# Minibinder design against a PemK/MazF family toxin

The target is a type II toxin-antitoxin system PemK/MazF family toxin from Actinomycetota.

Target sequence: MASTDEIWLTDFGEPYPGEPAWHRPSLVIGPPDTFGLSFPFVVLLPMTTTSRGLSIHIEVEPSVDNGLDETSYVQCELIRSVNAQRLTHLLGSIETHLSVQVKEVVRTILGY

Starting minibinder sequence: SKAEKELYKAMKEAAKKAIKLIKKGEVTREKVIKLGQKVFKVFQKGGDADDPKVQDFMLFIGLILLMLQ

In silico complex, binder last:
Amino acid sequence: MASTDEIWLTDFGEPYPGEPAWHRPSLVIGPPDTFGLSFPFVVLLPMTTTSRGLSIHIEVEPSVDNGLDETSYVQCELIRSVNAQRLTHLLGSIETHLSVQVKEVVRTILGY
Amino acid sequence: SKAEKELYKAMKEAAKKAIKLIKKGEVTREKVIKLGQKVFKVFQKGGDADDPKVQDFMLFIGLILLMLQ
């Protein structure tokens, strides 16, 4: 049962172009808890270790709290809703100041 | 399938209502939650959480709720 700001190892099935692996960390930005505990969807942002220098990618340094193994980038433009069963392992939680930055980028991408 | 067609119809109707509320400036979290709950009840009859059309609808609802925080 995933919560906002958690980072989960996620099984994406078919690889996206430019992605090196089937399993990738993802930042959960919105389980709609208001729909009950059996609600099977989460809204997430994939993460990559590939630096592309984009302002819409948020850099996250590994920490004990977030559970990442190496510097990673939140790909805010790749927002999606997935079956929660694709979340396989909780890695940790993103730092609050980075969560704020991520939400600001998402709002900007949506035109707010 | 019959359950799948019922779900797609419910999602289409809910999306139309949500867009209408947004265009009128009348959208609220309560109204969007109600629309999402109505569709989720239909989903529980036999929906597929891996169906991209269902995932897109839930993303749409989730994004509206995020913006209305």

All structures here are predictions, and every effect on binding is computed from them rather than measured.

## Variant 1: G62Y

G62Y, in the binder's third helix, is a better predicted binder than the starting design. The glycine has no consistent contact with the target. Tyrosine packs against target I29, G30, P32 and V43 and forms a hydrogen bond with the backbone of I29, although binder L63 loses its contact with target I79. The likely explanation is that the ring fills unused space while its hydroxyl finds a polar partner. G62Y is carried forward.

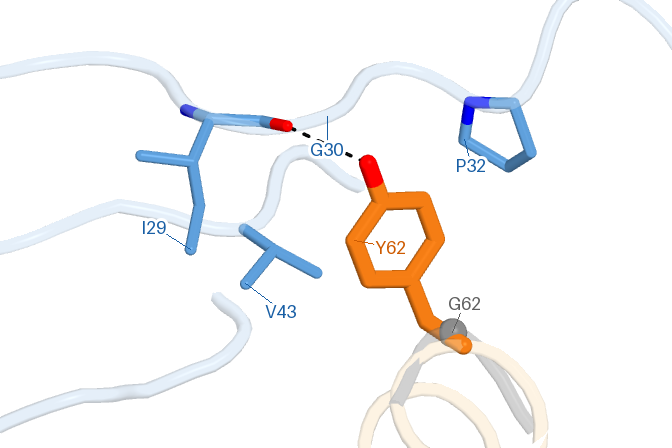
Close-up of G62Y, with the old residue in gray, the new side chain in orange and target residues I29, G30, P32 and V43 in blue. The close-ups each come from a single predicted structure, whose polar contacts are dashed; the discussion ignores those that don't recur across predictions.

## Variant 2: A49P

A49P leaves predicted binding about level with the best design so far. In the loop leading into the binder's third helix, alanine touches target P40, F41 and N83, whereas proline keeps only the last two. The loop appears to accept a more rigid residue without profiting from it, and alanine stays.

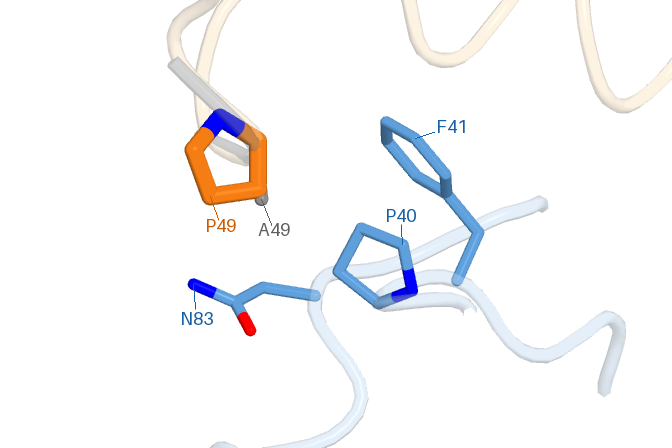
Position 49 of the binder in A49P, beside target P40, F41 and N83.

## Variant 3: Q37E

With Q37E, in the binder's second helix, the predicted stability of the complex hardly changes. Glutamine and glutamate have nearly the same shape, and both lie against target F35. The new negative charge gains no salt bridge, and the loss of a contact between binder M67 and target Y112 has no evident cost. Glutamine is retained.

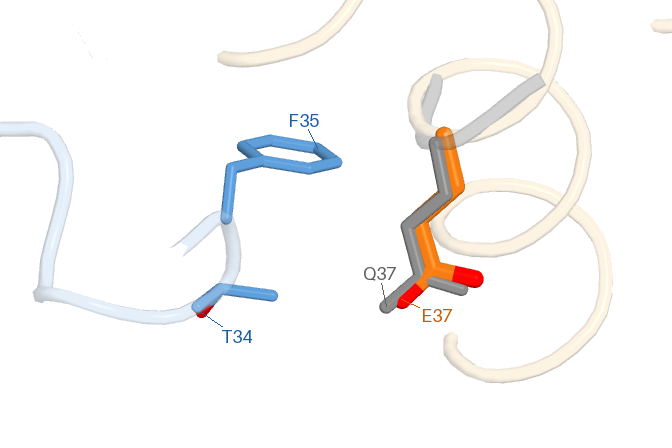
The Q37E substitution with target T34 and F35.

## Variant 4: L59A

L59A is predicted to destabilize the complex. From the binder's third helix, leucine reaches target V43, I79 and R80, while alanine only grazes V43 and S81. Binder L63 recovers its contact with target I79, but this apparently cannot make up for the nonpolar surface removed at position 59. The design keeps its leucine.

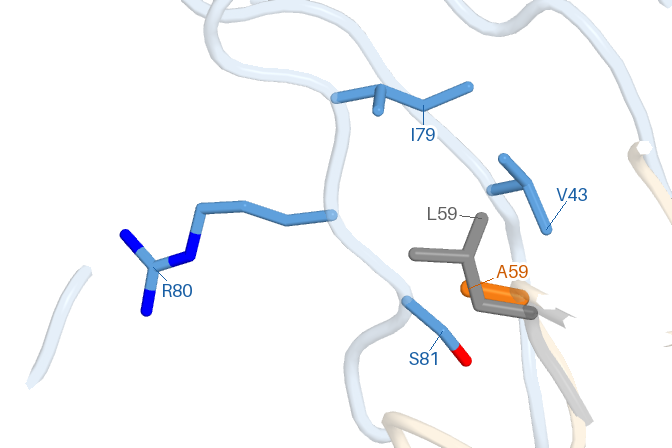
Close-up of L59A among target V43, I79, R80 and S81.

## Variant 5: Y62A

Y62A is a poorer predicted binder than the best design so far. Alanine gives up the hydrogen bond to the backbone of target I29 and the packing on I29, G30 and P32, leaving a faint contact with V43. Alanine favors helices much more than glycine does, so the result suggests that the earlier gain owes more to tyrosine's contacts than to simply removing a glycine from the helix. Y62 remains.

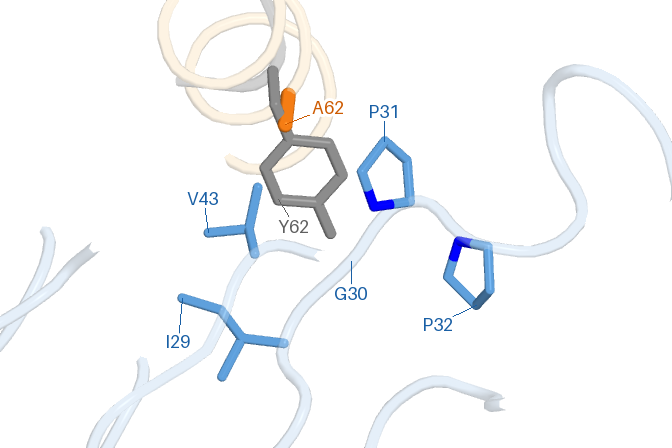
The Y62A substitution, shown with target I29, G30, P31, P32 and V43.

## Variant 6: L66F

L66F, near the end of the binder's third helix, is predicted to stabilize the complex. In the best design so far, leucine makes only glancing contact with target V106 and R107. Phenylalanine packs against K103, V106, R107 and L110, all on one target helix, and the residue makes a backbone hydrogen bond with R107. Lysine and arginine have long hydrocarbon stems, so this patch offers more nonpolar surface than its charges imply, and a broad ring probably covers it better. L66F joins G62Y in the design.

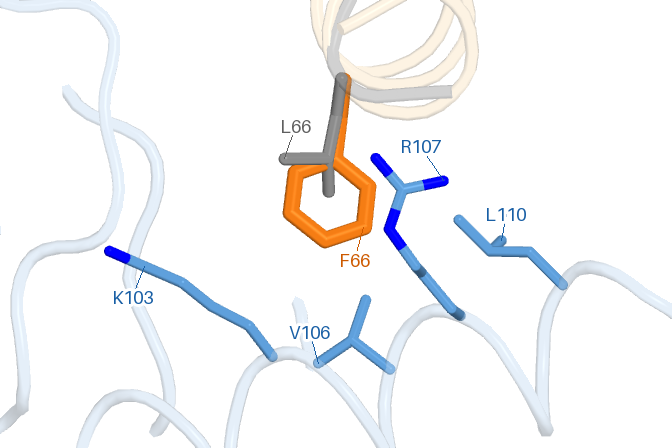
Binder position 66 in L66F, next to target K103, V106, R107 and L110.

## Variant 7: L59M

L59M is a much poorer predicted binder than the best design so far. Methionine keeps leucine's contacts with target I79 and R80 and adds S81, but it no longer packs on V43. The salt bridge between binder D50 and target R86 also disappears. Both alanine and methionine weaken the contact with V43, which suggests that leucine's branched shape matters here as well as its hydrophobicity. The contacts do not fully account for so large a drop. Leucine is kept.

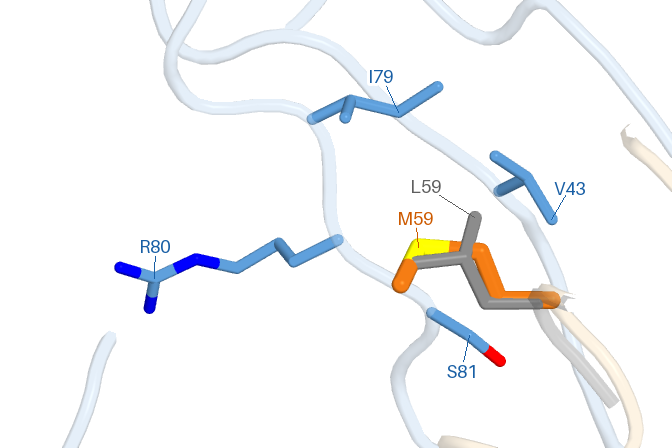
Close-up of L59M with target V43, I79, R80 and S81.

## Variant 8: D50W

Predicted binding is essentially unchanged by D50W, in the binder's loop before the third helix. Aspartate forms a hydrogen bond with target N83 and a salt bridge with R86. Tryptophan replaces these with packing against N83, Q85 and R86, and binder Q55 picks up a contact with target V82. The added surface may roughly balance the lost polar interactions. With no net gain, D50 stays.

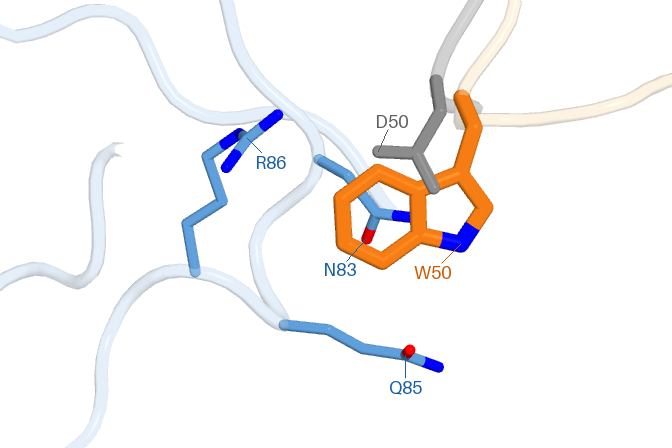
The D50W substitution beside target N83, Q85 and R86.

## Variant 9: I33V

I33V neither stabilizes nor destabilizes the predicted complex to any clear degree. Isoleucine in the binder's second helix touches target T34, and valine, one carbon smaller, does the same. That extra carbon seems to contribute little, and the substitution is not adopted.

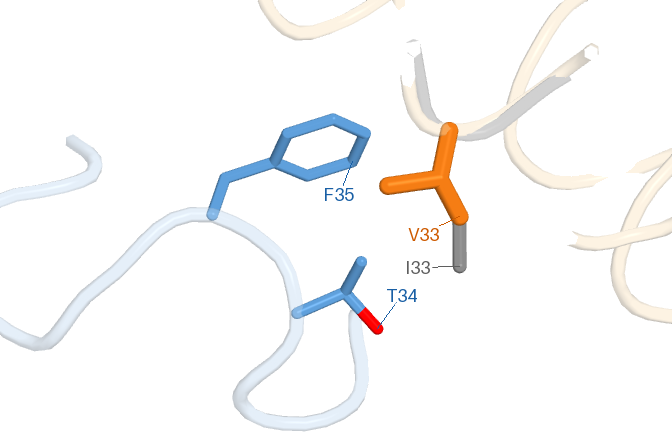
Close-up of I33V near target T34 and F35.

## Variant 10: F43L

F43L is predicted to destabilize the complex substantially. Phenylalanine in the binder's second helix packs on both P40 and F41 of the target, but leucine holds only F41. Aromatic faces pair well with proline rings, and the loss of that pairing plausibly contributes to the drop. The binder keeps F43.

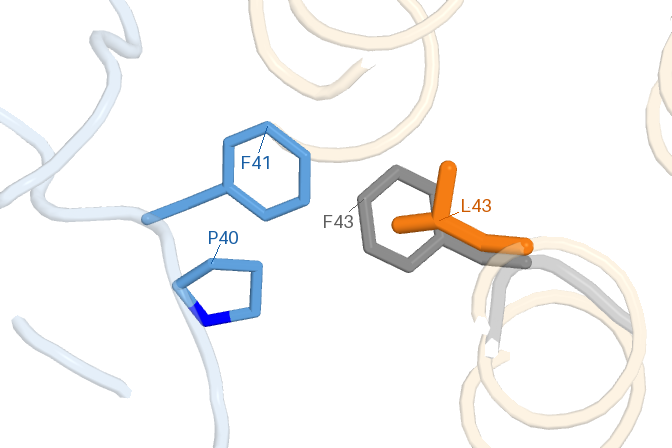
Binder position 43 in F43L, with target P40 and F41.

## Variant 11: Q55R

Q55R, early in the binder's third helix, gives a poorer predicted binder. Glutamine packs against target F41 and S81 and has a backbone hydrogen bond with S81. Arginine keeps the packing and extends it to V82, but the hydrogen bond is gone and its positive charge sits close to target R86. Repulsion and the missing bond probably outweigh the extra contact, and Q55 is retained.

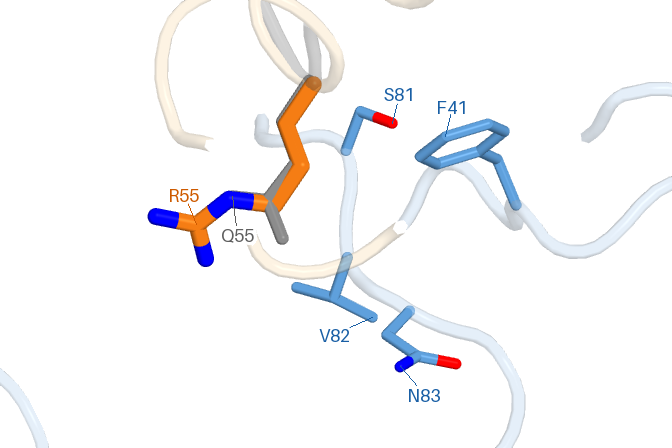
The Q55R substitution among target F41, S81, V82 and N83.

## Variant 12: M58F

M58F is a better predicted binder than the best design so far. Methionine and phenylalanine at this position in the binder's third helix contact the same target residues, F39 and F41. Elsewhere, binder Q55 gains target V82 and binder L65 loses target F35. Since the partners of position 58 do not change, the benefit may lie in the quality of the packing, with a rigid ring fitting against two other rings better than a flexible chain does. M58F is carried forward alongside G62Y and L66F.

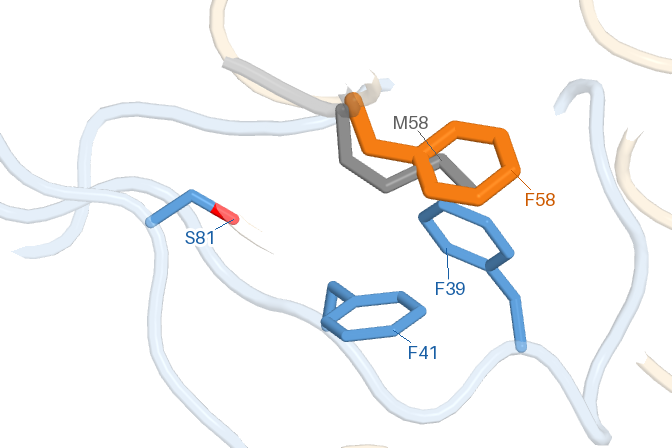
Close-up of M58F with target F39, F41 and S81.

## Variant 13: F58L

F58L is predicted to destabilize the complex by a large margin. Leucine still touches target F39 and F41, but other binder residues lose interactions: A49 its contact with target P40, Q55 its backbone hydrogen bond with S81, and L59 its packing on V43. These scattered losses suggest that the side chain at 58 affects how the neighboring part of the binder sits. Phenylalanine is the most favorable of the three hydrophobic residues modelled here, and it stays.

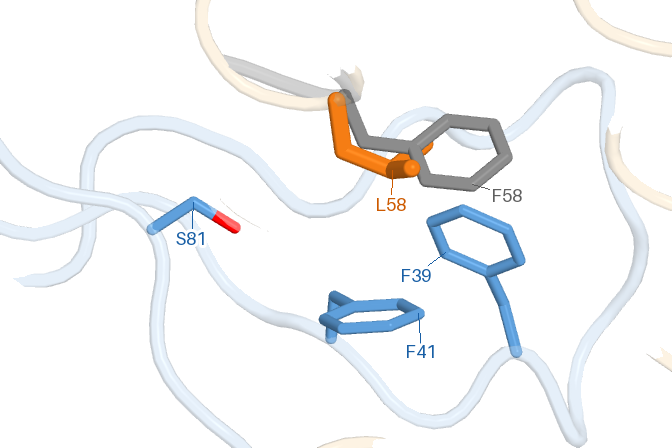
The F58L substitution, shown with target F39, F41 and S81.

## Variant 14: A3L

A3L is about as good a predicted binder as the best design so far. The position lies in the binder's first helix, and neither alanine nor leucine makes a lasting contact with the target. The larger side chain therefore has no apparent way to add to the interface, and alanine is kept.

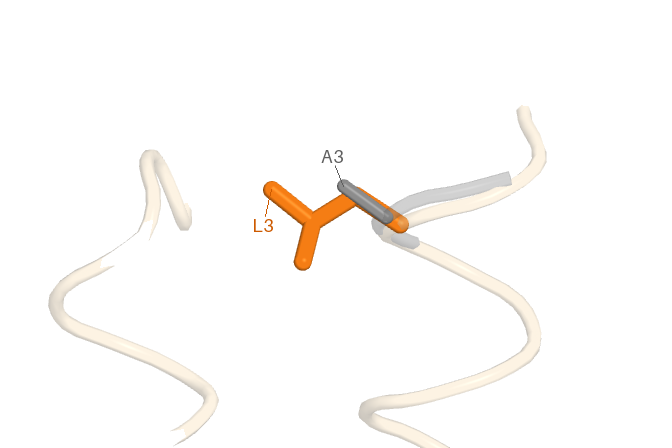
Close-up of A3L, with no target residue near enough to be drawn.

## Variant 15: D50W

D50W, now made in the design that carries F58, again has no clear effect on predicted stability. In this background aspartate has its hydrogen bond with target N83 but no salt bridge with R86. Tryptophan once more lies against N83, Q85 and R86, while binder L59 gains a contact with target S81. Even with no salt bridge to lose, the bulky ring brings no advantage, which suggests that covering this polar patch is worth little. Aspartate remains.

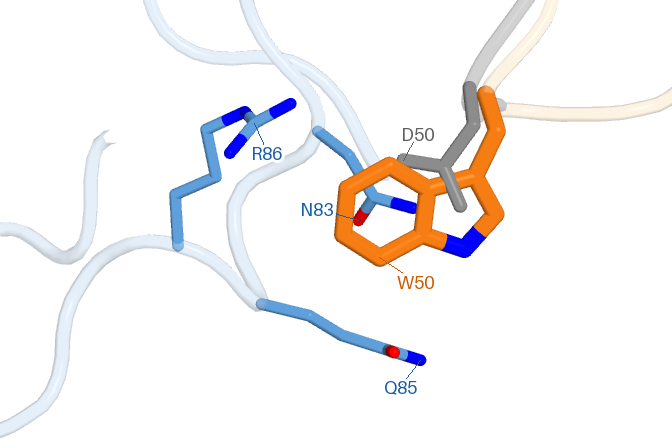
Binder position 50 in D50W, next to target N83, Q85 and R86.

## Variant 16: F43M

F43M makes the design a poorer predicted binder. Like leucine before it, methionine keeps the contact with target F41 and loses the one with P40. The penalty is smaller than for leucine, though the two were made in different backgrounds. Two nonaromatic replacements losing the same contact support the inference that a ring is needed to span both target residues. F43 is retained.

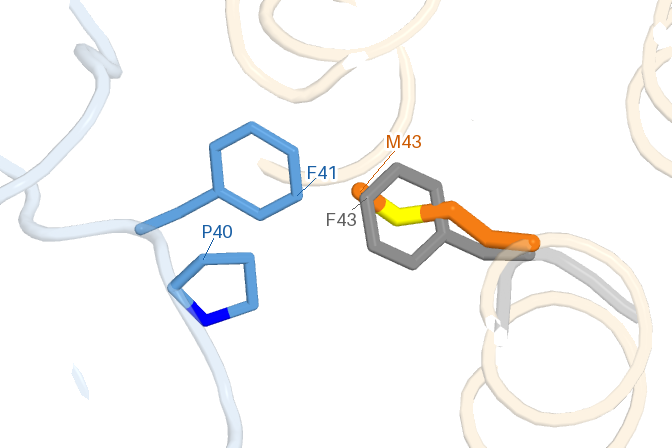
Close-up of F43M beside target P40 and F41.

## Variant 17: I33V

Repeated in the F58 background, I33V leaves the predicted complex about as stable as before. Valine preserves isoleucine's contact with target T34. Binder Q55 loses its contact with target V82 at no evident cost, so that contact seems to be a minor one. Isoleucine stays.

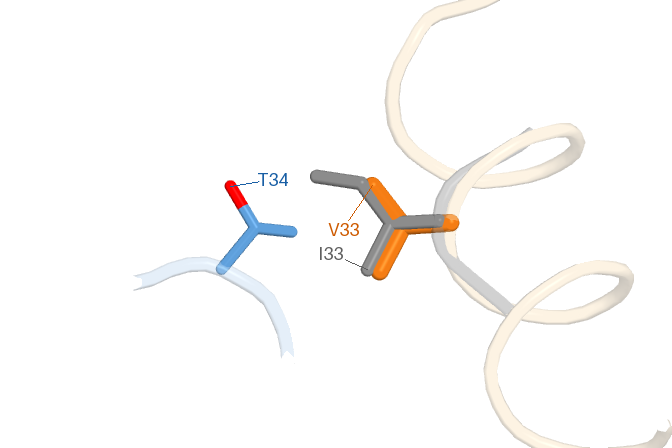
The I33V substitution with target T34.

## Variant 18: L63A

L63A, in the binder's third helix, is predicted to bind about as well as the best design so far. Leucine's only target partner at this stage is L110, and alanine still reaches it. Unlike at position 59, the outer part of the leucine side chain appears dispensable. The substitution offers no gain and is not adopted.

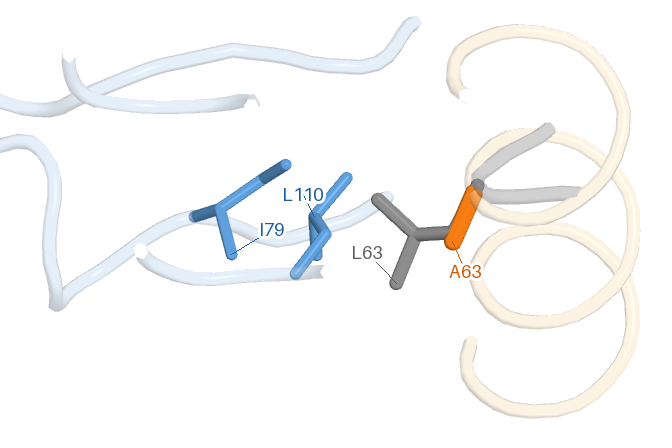
Close-up of L63A with target I79 and L110.

## The final design

The best design overall is M58F/G62Y/L66F, a much better predicted binder than the starting sequence, with a confidently modelled interface.

Final sequence: SKAEKELYKAMKEAAKKAIKLIKKGEVTREKVIKLGQKVFKVFQKGGDADDPKVQDFFLFIYLILFMLQ

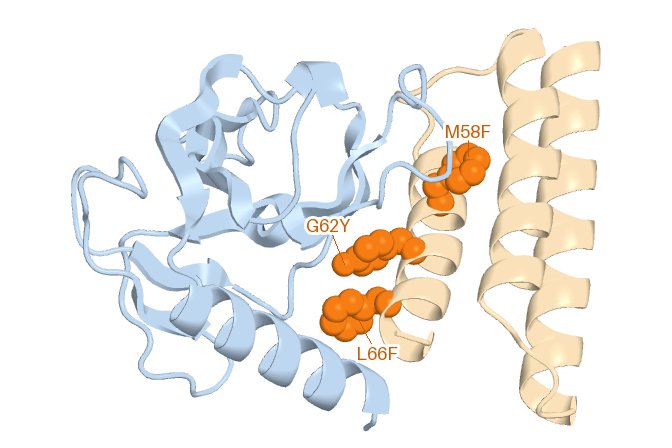
The whole final complex, with the target in pale blue, the binder in pale orange and the side chains that differ from the start as orange spheres.

## What this target wants from a binder

The predictions favor a row of aromatic side chains on successive turns of the binder's third helix. F58 packs against target F39 and F41. Y62 covers target I29, G30, P31 and V43 in the final model and forms a hydrogen bond with the backbone of I29. F66 lies on the target helix at K103, V106, R107 and L110. Two of these gains come from positions that previously touched the target little or not at all, and the third from changing the side chain at an existing contact.

Three original binder residues are also favored over the replacements tried. Position 43 does best with phenylalanine spanning target P40 and F41, and position 59 with leucine against target V43, I79 and R80. At position 55, neutral glutamine suits the site by target F41 and S81, where the residue also makes a backbone hydrogen bond.

The models argue against exchanging the rings at 43 and 58 for leucine or methionine, shrinking 59 or 62 to alanine, putting methionine at 59, or placing a positive charge at 55, near target R86. One hydrophobic residue is not a safe stand-in for another here, as the largest predicted losses all come from such seemingly conservative substitutions. Binder positions 33, 37, 49, 50 and 63 touch the target but tolerate the substitutions tried without a predicted gain, as does position 3, away from the interface.